The starting design was a nanobody modeled against a putative bacteriophage protein from the Terrabacteria group.

Target sequence: MADRPIPTIGRNVHFQTYGTPGGEFPSQTCAAIITHVYPDDEPDKGDMVDLKVIYRNGDSYKTFVNRADEPTPGCWNWPPRV

Starting nanobody: QVQLVQSGGGLVQAGGSLRLSCAASVRGSRVADMGWYRQAPGKQRELVADINYRGITNYADSGKGRFTISRDNAKNTVYLQMNRLKPEDTAVYYCHATLVSRKAGNAWGQGTQVTVSS

Folding the sequences together gives this model.
């Protein structure tokens, strides 16, 4: 496998909202900034971070957010390159 | 796993107040972030307020200045104090919580009806 980018404080990433259980309100992509990086010495291999998630009408500060390779509700992911 | 149990909704006259509560029961994990959402008939569910593990809050414009979110980490409970209620606040209110978990655990509460009569 090619090396994966390492999350660091200040990096711009995407966060995927949870959406509703019935699908009435789908998951959406938000801009986010990494505000904390947790040690990756735990067995489950998640790149866990805290985020400042930026909405059009405010910011939320989310904690203990796991990374996913693809956009996944409740996770952060690296934005695709243009 | 996590179970969320909501209380505190109901019928109230415009200008009145209500306090919603949502208690999380967890085994083996800690509750990370908590929040309140609402859904009126024919509308999408929208964020009302959230509060992270460290107590930092965010409020949607619709309730800013009237609504206050708070949490009691010892009880794993989140509250929403709603003051100066308007008929437009009529909706089903849902709490949401995430877990401190590499498995990205989360849950929604069962929903509670808030009805504000004019």
């Amino acid at each position: 496998m090619a090396d994966r980018p390492i999350p660091t404080i200040g990096r711009n990433v995407h966060f995927q909202t949870y959406g509703t259980p019935g699908g009435e309100f789908p998951s959406q992509t938000c801009a986010a900034i990494i505000t904390h990086v947790y040690p990756d010495d735990e067995p489950d291999k998640g790149d866990m971070v805290d985020l400042k998630v930026i909405y059009r009408n405010g910011d939320s500060y989310k904690t203990f957010v796991n990374r996913a390779d693809e956009p996944t509700p409740g996770c952060w992911n690296w934005p695709p390159r243009v | 796993q996590v179970q969320l149990v909501q209380s505190g909704g109901g019928l109230v006259q415009a200008g009145g107040s209500l306090r919603l509560s949502c208690a999380a029961s967890v085994r083996g994990s800690r509750v990370a972030d908590m929040g309140w959402y609402r859904q009126a008939p024919g509308k999408q569910r929208e964020l009302v307020a959230d509060i992270n593990y460290r107590g930092i809050t965010n409020y949607a414009d619709s309730g800013k200045g009237r609504f206050t979110i708070s949490r009691d980490n010892a009880k794993n409970t989140v509250y929403l104090q709603m003051n100066r209620l308007k008929p437009e606040d009529t909706a089903v209110y849902y709490c949401h919580a995430t877990l401190v978990s590499r498995k990205a655990g989360n849950a929604w509460g069962q929903g509670t009806q808030v009805t504000v009569s004019s």

Residues are numbered sequentially along each chain, not by an antibody scheme. All structures were computed rather than measured, so every effect on binding should be read as a prediction.

The nanobody's CDR2 lay along the target strand running from Asp59 to Lys62 and the loop beyond it. There the binder's Asp50 formed a salt bridge with target Lys62, and its Asn52 hydrogen-bonded to the backbone of target Tyr61. From CDR1, Asp33 reached target Lys62 and Thr63. CDR3 rested against target Tyr18 and Phe64 and extended to Asn66, while framework residues touched target Thr20, Pro21 and Phe25. This sequence was the first working design, and each mutant was made from, and compared with, the working design of the time.

## Mutant 1: T98D

T98D in the binder gave what was likely a poorer binder than the working design. Thr98, in CDR3, had rested against target Tyr18. Aspartate kept that contact and added a hydrogen bond to it, but binder Arg45 lost target Phe25 and binder Arg102 lost target Met48. Stripping water from a carboxylate is costly, and the new bond may not have repaid that cost. The mutation was dropped.

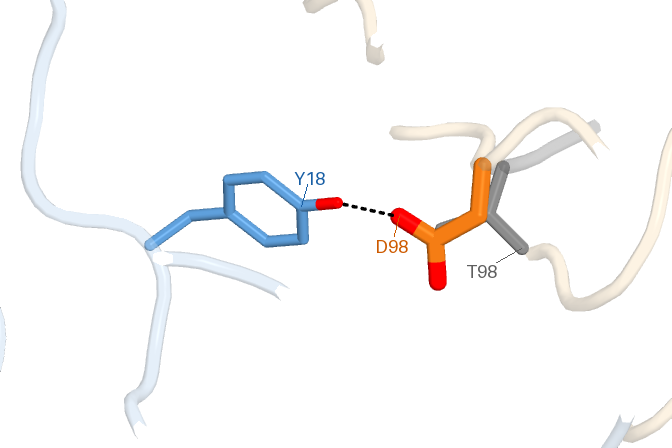
T98D beside target Tyr18, with the old side chain in gray, the new one in orange and target residues in blue. Each close-up shows one of several predicted models, with close polar atoms joined by dashes; the discussion ignores those that don't recur across predictions.

## Mutant 2: R54Y and N106D

For R54Y with N106D, the computed result was tighter binding to the target. In CDR2, Arg54 had hydrogen-bonded to target Tyr38 and formed a salt bridge with the target's Asp50. Tyrosine gave up the salt bridge, kept a bond to Tyr38 and laid its ring against target Thr63. In CDR3, Asp106 touched target Tyr18 just as asparagine had. The added ring contact was a plausible source of the gain, but neither mutation was made alone. Both entered the working design.

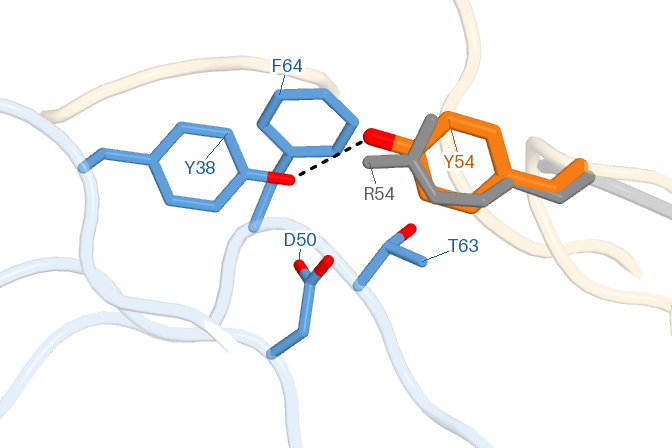
R54Y with target Tyr38, Asp50, Thr63 and Phe64.

## Mutant 3: T98D

When T98D was made in this new background, predicted binding got much worse. Asp98 again added a hydrogen bond to target Tyr18, and both it and binder Asp33 gained salt bridges with target Lys62. However, binder Asp50 and Asn58 lost their hydrogen bonds to target Ser60. Three carboxylates now shared one lysine, which may have disturbed the existing polar network. Thr98 was retained.

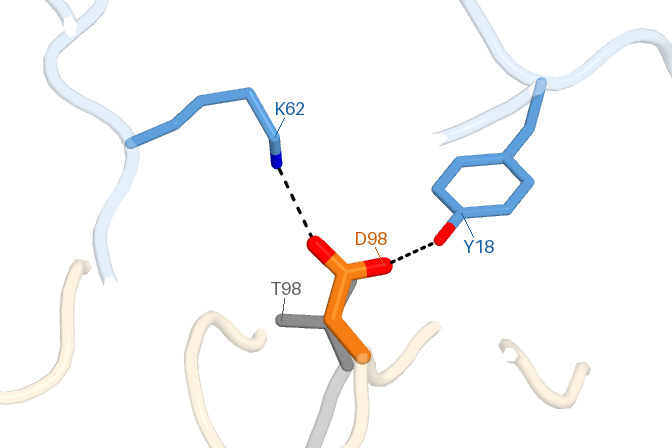
T98D with target Tyr18 and Lys62.

## Mutant 4: Y54L

Mutant Y54L showed diminished binding in the prediction. Tyr54 had bonded to target Tyr38 and leaned on Thr63, whereas leucine made no lasting contact with the target. Being shorter and lacking a hydroxyl, it apparently could do neither job, so tyrosine stayed.

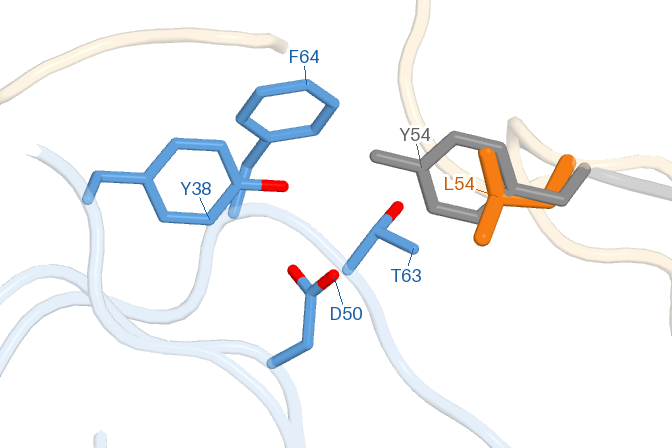
Y54L with target Tyr38, Asp50, Thr63 and Phe64.

## Mutant 5: D33E

Against the target, the D33E variant was predicted to perform far worse than the working design. Glutamate kept the hydrogen bonds that Asp33 made to the backbone and side chain of target Thr63, but no longer fitted snugly against that residue. Binder Tyr53 also lost Thr63, and binder Asp50 and Asn58 lost their bonds to target Ser60. With the charge unchanged, the extra methylene was the likely problem, and Asp33 was kept.

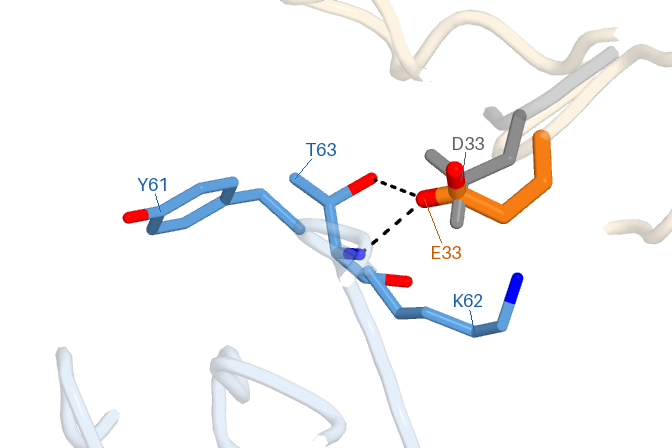
D33E with target Tyr61, Lys62 and Thr63.

## Mutant 6: V100S

V100S probably made a much poorer binder than the working design. Val100, in CDR3, had lain against target Phe64, and serine still touched that ring. Binder Arg30 gained contact with Phe64 and binder Tyr53 a backbone bond to target Thr63, but the two bonds to target Ser60 disappeared, as did binder Arg102's contact with target Lys45. A small polar group presumably covered the aromatic ring less well than branched valine, which was retained.

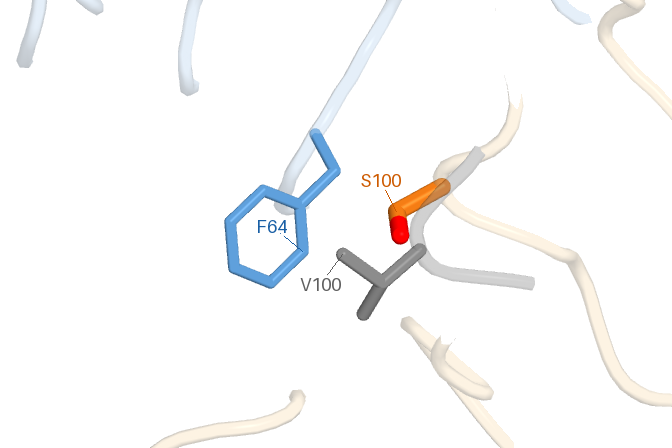
V100S beside target Phe64.

## Mutant 7: I56W

Computed binding for I56W was essentially unaltered. Isoleucine and tryptophan at this CDR2 position both rested on target Tyr61. The larger ring found no additional partner, suggesting room to spare but little to gain. Ile56 remained.

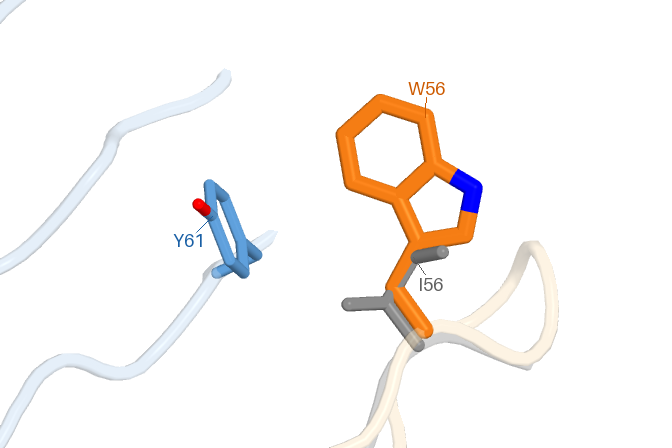
I56W beside target Tyr61.

## Mutant 8: D33S and H96W

With D33S and H96W together, predicted binding became far worse. Asp33 had held target Lys62 and Thr63, and His96 in CDR3 had touched target Tyr18. The mutant could not be placed reliably on the target, so its contacts were unknown. Losing the carboxylate, adding a bulky indole, or both could have been responsible. Neither mutation was kept.

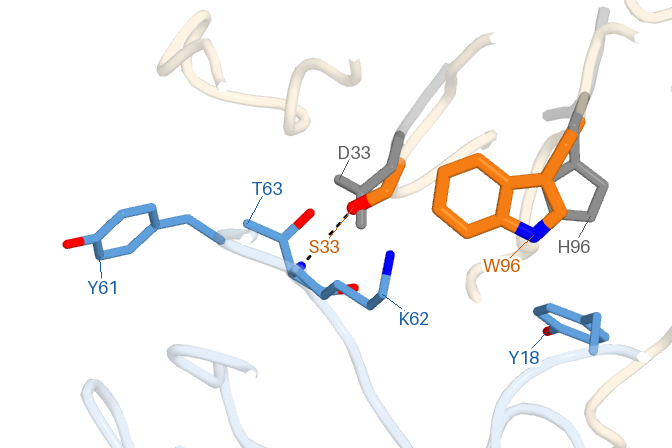
D33S and H96W with target Tyr18, Tyr61, Lys62 and Thr63.

## Mutant 9: I56L and N58L

In the mutant carrying I56L and N58L, modeled binding was preserved. Leu56 met target Tyr61 as isoleucine had. Asn58, also in CDR2, had hydrogen-bonded to target Ser60 and the backbone of Asp59, and leucine replaced those bonds with nonpolar contact against target Tyr55, Gly58, Asp59 and Ser60. The exchange suggested that the bonds were not essential, but the pair was not adopted.

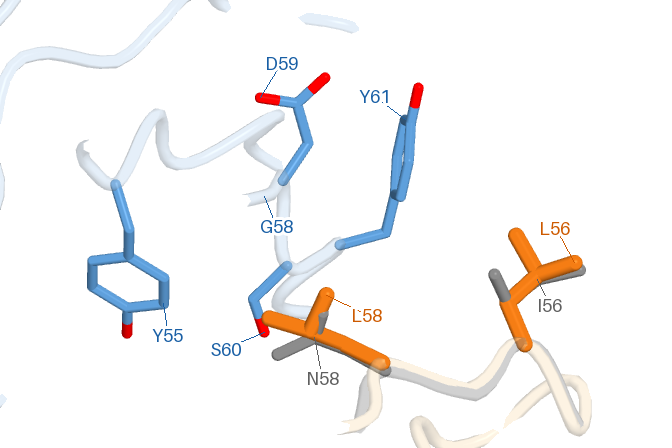
I56L and N58L with target Tyr55, Gly58, Asp59, Ser60 and Tyr61.

## Mutant 10: Y54E and T98Y

The variant combining Y54E and T98Y was expected to perform far worse than the working design. Tyr54 had engaged target Tyr38 and Thr63, and Thr98 target Tyr18, but the mutant yielded no dependable bound structure. Glutamate might have been repelled by the target's nearby Asp50, or tyrosine might have been too large at position 98. The two effects could not be separated, and both mutations were discarded.

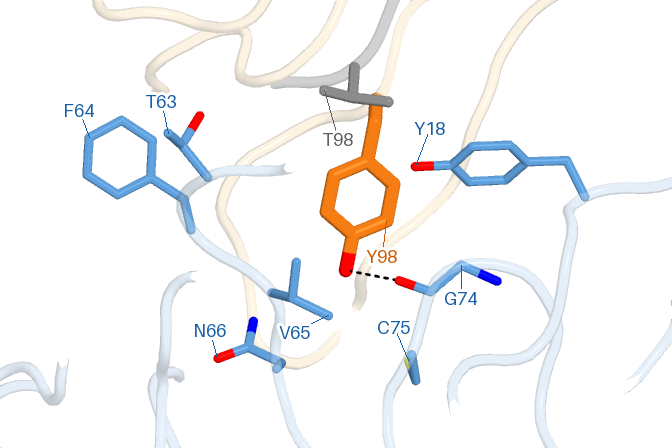
T98Y with target residues including Tyr18, Thr63, Phe64 and Asn66.

## Mutant 11: A32S

A32S in CDR1 likely produced a poorer binder than the working design. Ala32 had touched target Phe64. Serine instead hydrogen-bonded to the backbone and side chain of target Thr63, while binder Asn58 lost its bond to target Ser60. As at position 100, a nonpolar group seemed the better neighbor for Phe64, and alanine stayed.

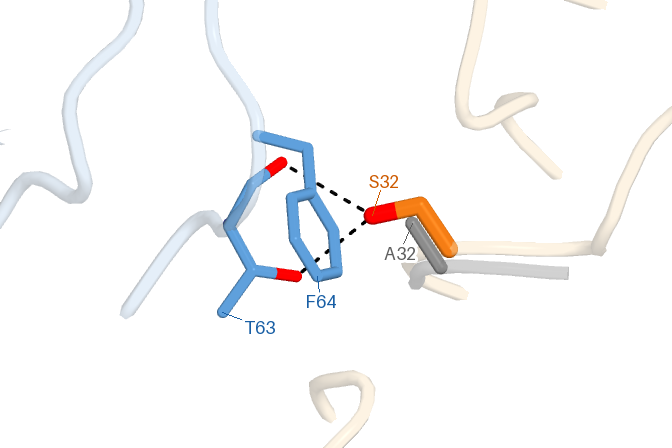
A32S with target Thr63 and Phe64.

## Mutant 12: N58A

For N58A, the calculation indicated tighter binding. Alanine gave up Asn58's hydrogen bonds to target Asp59 and Ser60, keeping only a nonpolar contact with Ser60, so the contacts alone did not explain the gain. The amide's bonds may barely have offset its loss of water, and a methyl group may have fitted the strand more easily than asparagine or leucine. N58A joined the working design.

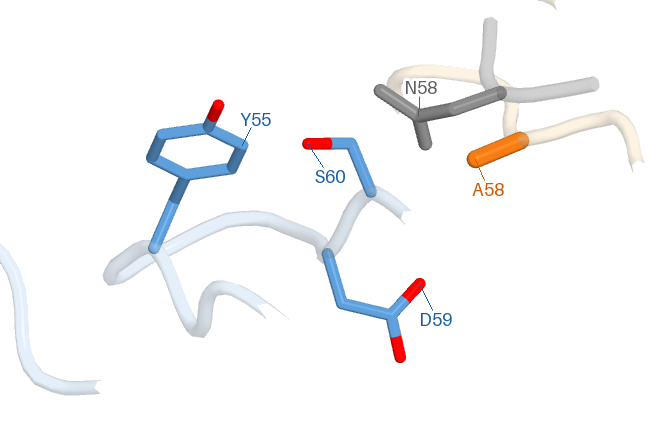
N58A with target Tyr55, Asp59 and Ser60.

## Mutant 13: R102K

With R102K, predicted binding stayed about where it was. Arg102, in CDR3, had bonded to the backbone of target Pro39 and touched Lys45 and Met48. Lysine traded these contacts for a salt bridge with target Asp40, while its backbone still bonded to target Asn66. Either cation seemed to suit this acidic loop, and arginine was left in place.

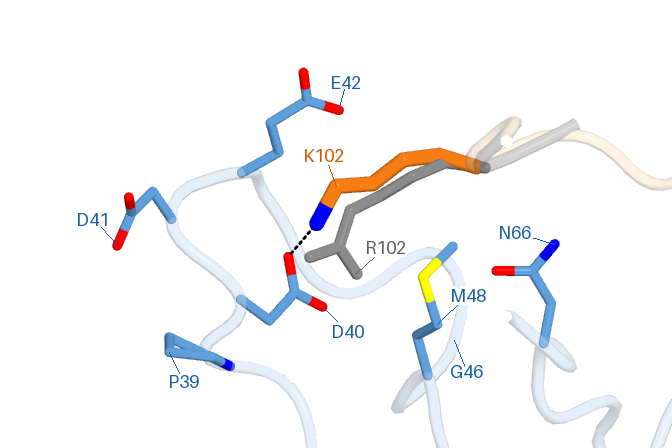
R102K with target residues including Pro39, Asp40, Met48 and Asn66.

## Mutant 14: D33K

Mutant D33K had sharply diminished binding in the model. No trustworthy bound arrangement emerged once Asp33, the partner of target Lys62 and Thr63, was replaced. Lysine would have put a long, positive side chain beside Lys62, plausibly adding repulsion to the length problem inferred for glutamate. Asp33 was retained.

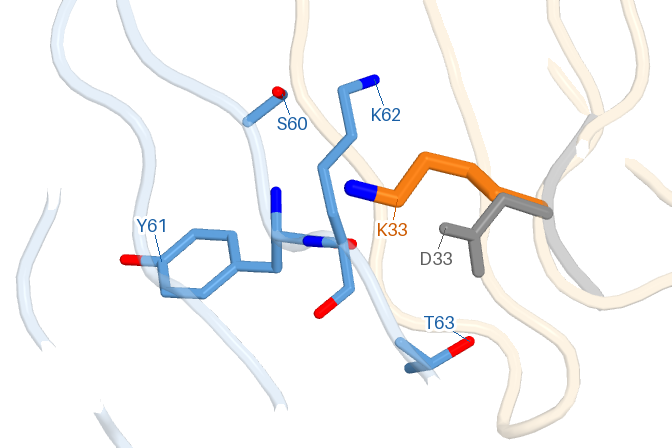
D33K laid onto the earlier design's pose, with target Ser60, Tyr61, Lys62 and Thr63.

## Mutant 15: S101G

The S101G variant was predicted to perform on par with the working design. Ser101, in CDR3, had bonded to target Asn66 through its backbone, which glycine could do equally well. Neighboring Arg102 lost its contacts with target Pro39 and Met48 at no evident cost. The mutation was not carried forward.

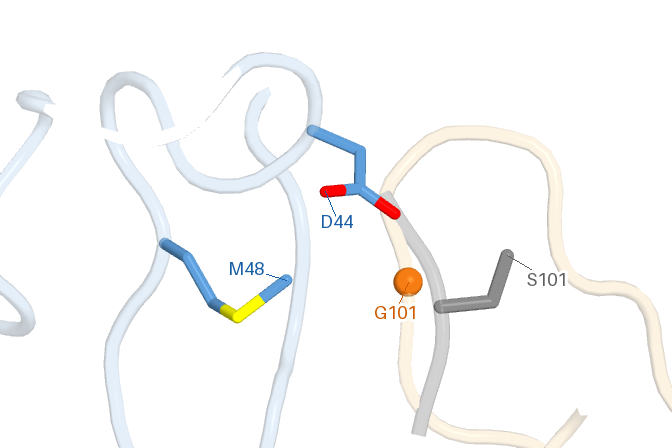
S101G with target Asp44 and Met48.

## Mutant 16: Y53F

Y53F likely left the binder level with the working design. Both rings at this CDR2 position lay against target Thr63 and Phe64, although binder Arg102 lost touch with target Met48. The hydroxyl therefore appeared dispensable, but without a gain Tyr53 stayed.

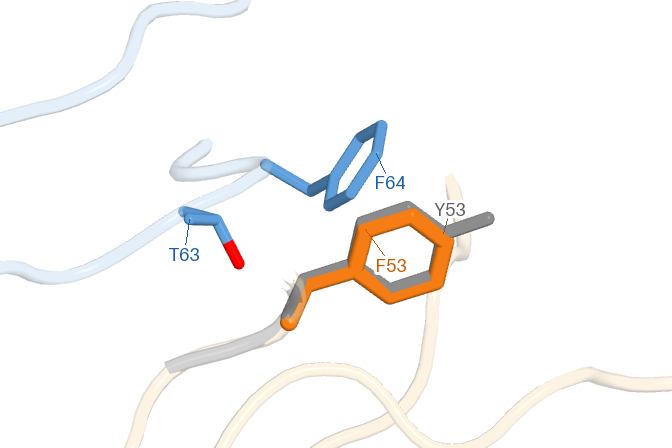
Y53F with target Thr63 and Phe64.

## Mutant 17: T98D and D106N

Weaker binding was computed for T98D with D106N. Asp98 again added a hydrogen bond to target Tyr18, and the restored Asn106 touched that ring as aspartate had. The binder's Asp50 gained contact with target Ser60 but lost its salt bridge to Lys62. The result fitted the earlier losses with Asp98, though the share due to D106N was unknown. Neither was kept.

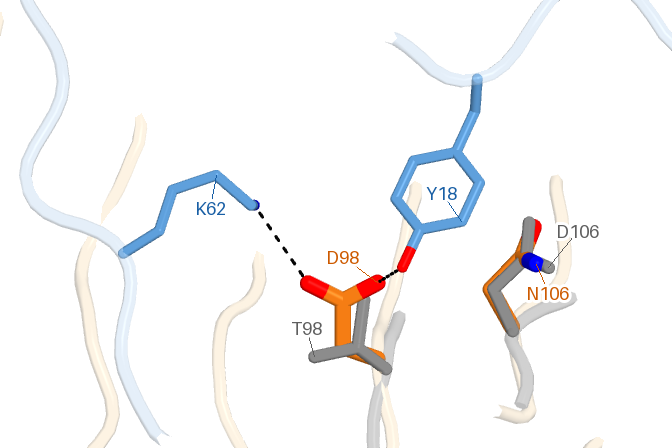
T98D and D106N with target Tyr18 and Lys62.

## Mutant 18: K103V

When K103V was introduced, expected binding hardly moved. Lys103, in CDR3, had only grazed target Asn66, and valine made no persistent contact. Binder Arg102 lost its bonds to target Pro39 and Asn66, again suggesting that this edge of the interface was forgiving. Lys103 remained.

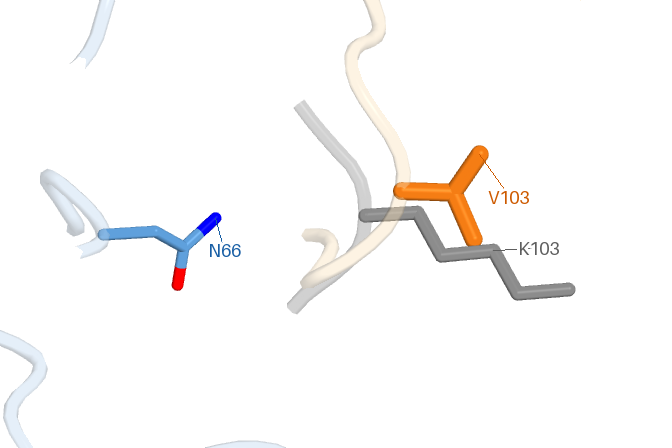
K103V beside target Asn66.

## Mutant 19: Y53N and V100K

In the mutant with Y53N and V100K, predicted binding was diminished. Asn53 still touched target Thr63 and Phe64, and Lys100 still touched Phe64. Binder Ala32 gained contact with Phe64, and binder Tyr54 a bond to the target's Asp50, so the contacts offered no direct explanation. Both mutations made the surroundings of Phe64 more polar, a plausible penalty that could not be assigned to either alone. Both were dropped.

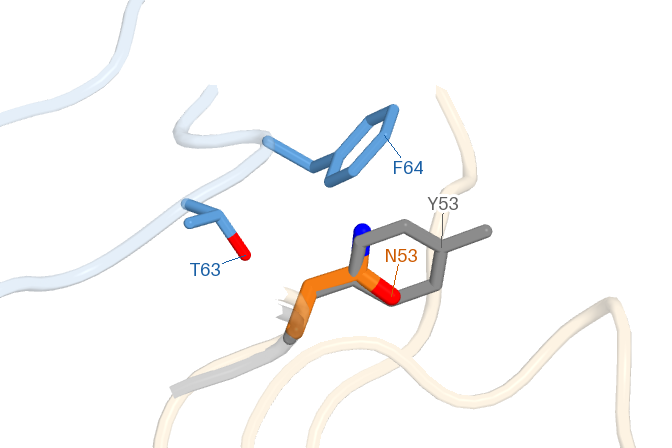
Y53N with target Thr63 and Phe64.

## The final design

The best design overall was mutant 12, carrying R54Y, N58A and N106D. It was predicted to bind far better than the starting nanobody, with moderate confidence in the modeled interface.

Final sequence: QVQLVQSGGGLVQAGGSLRLSCAASVRGSRVADMGWYRQAPGKQRELVADINYYGITAYADSGKGRFTISRDNAKNTVYLQMNRLKPEDTAVYYCHATLVSRKAGDAWGQGTQVTVSS

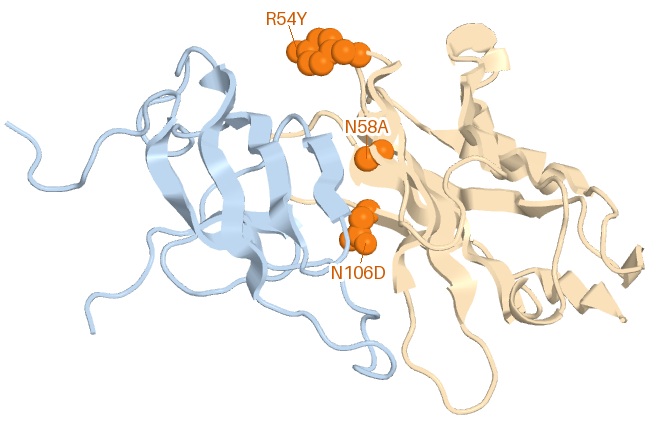
The final complex, with the target in pale blue, the binder in pale orange and the side chains changed from the start as orange spheres.

The predictions favored an interface centered on the target segment from Ser60 to Phe64. On the binder, they called for a short acidic side chain at position 33, against target Lys62 and Thr63, flanked by Asp50 and Asn52, which were never varied. They favored nonpolar cover for target Phe64 from Ala32, Val100 and an aromatic ring at position 53. Tyrosine suited position 54, where it reached target Tyr38 and Thr63, and alanine suited position 58, against target Ser60. Threonine remained the preferred residue at 98, beside target Tyr18, while the separate value of Asp106 was unresolved. Position 56 accepted several hydrophobic side chains, and positions 101 to 103 tolerated the substitutions tried.

The changes to avoid, on these predictions, were a longer or positive residue at 33, aspartate at 98, leucine at 54 and polar replacements around target Phe64, even where they brought new hydrogen bonds or salt bridges.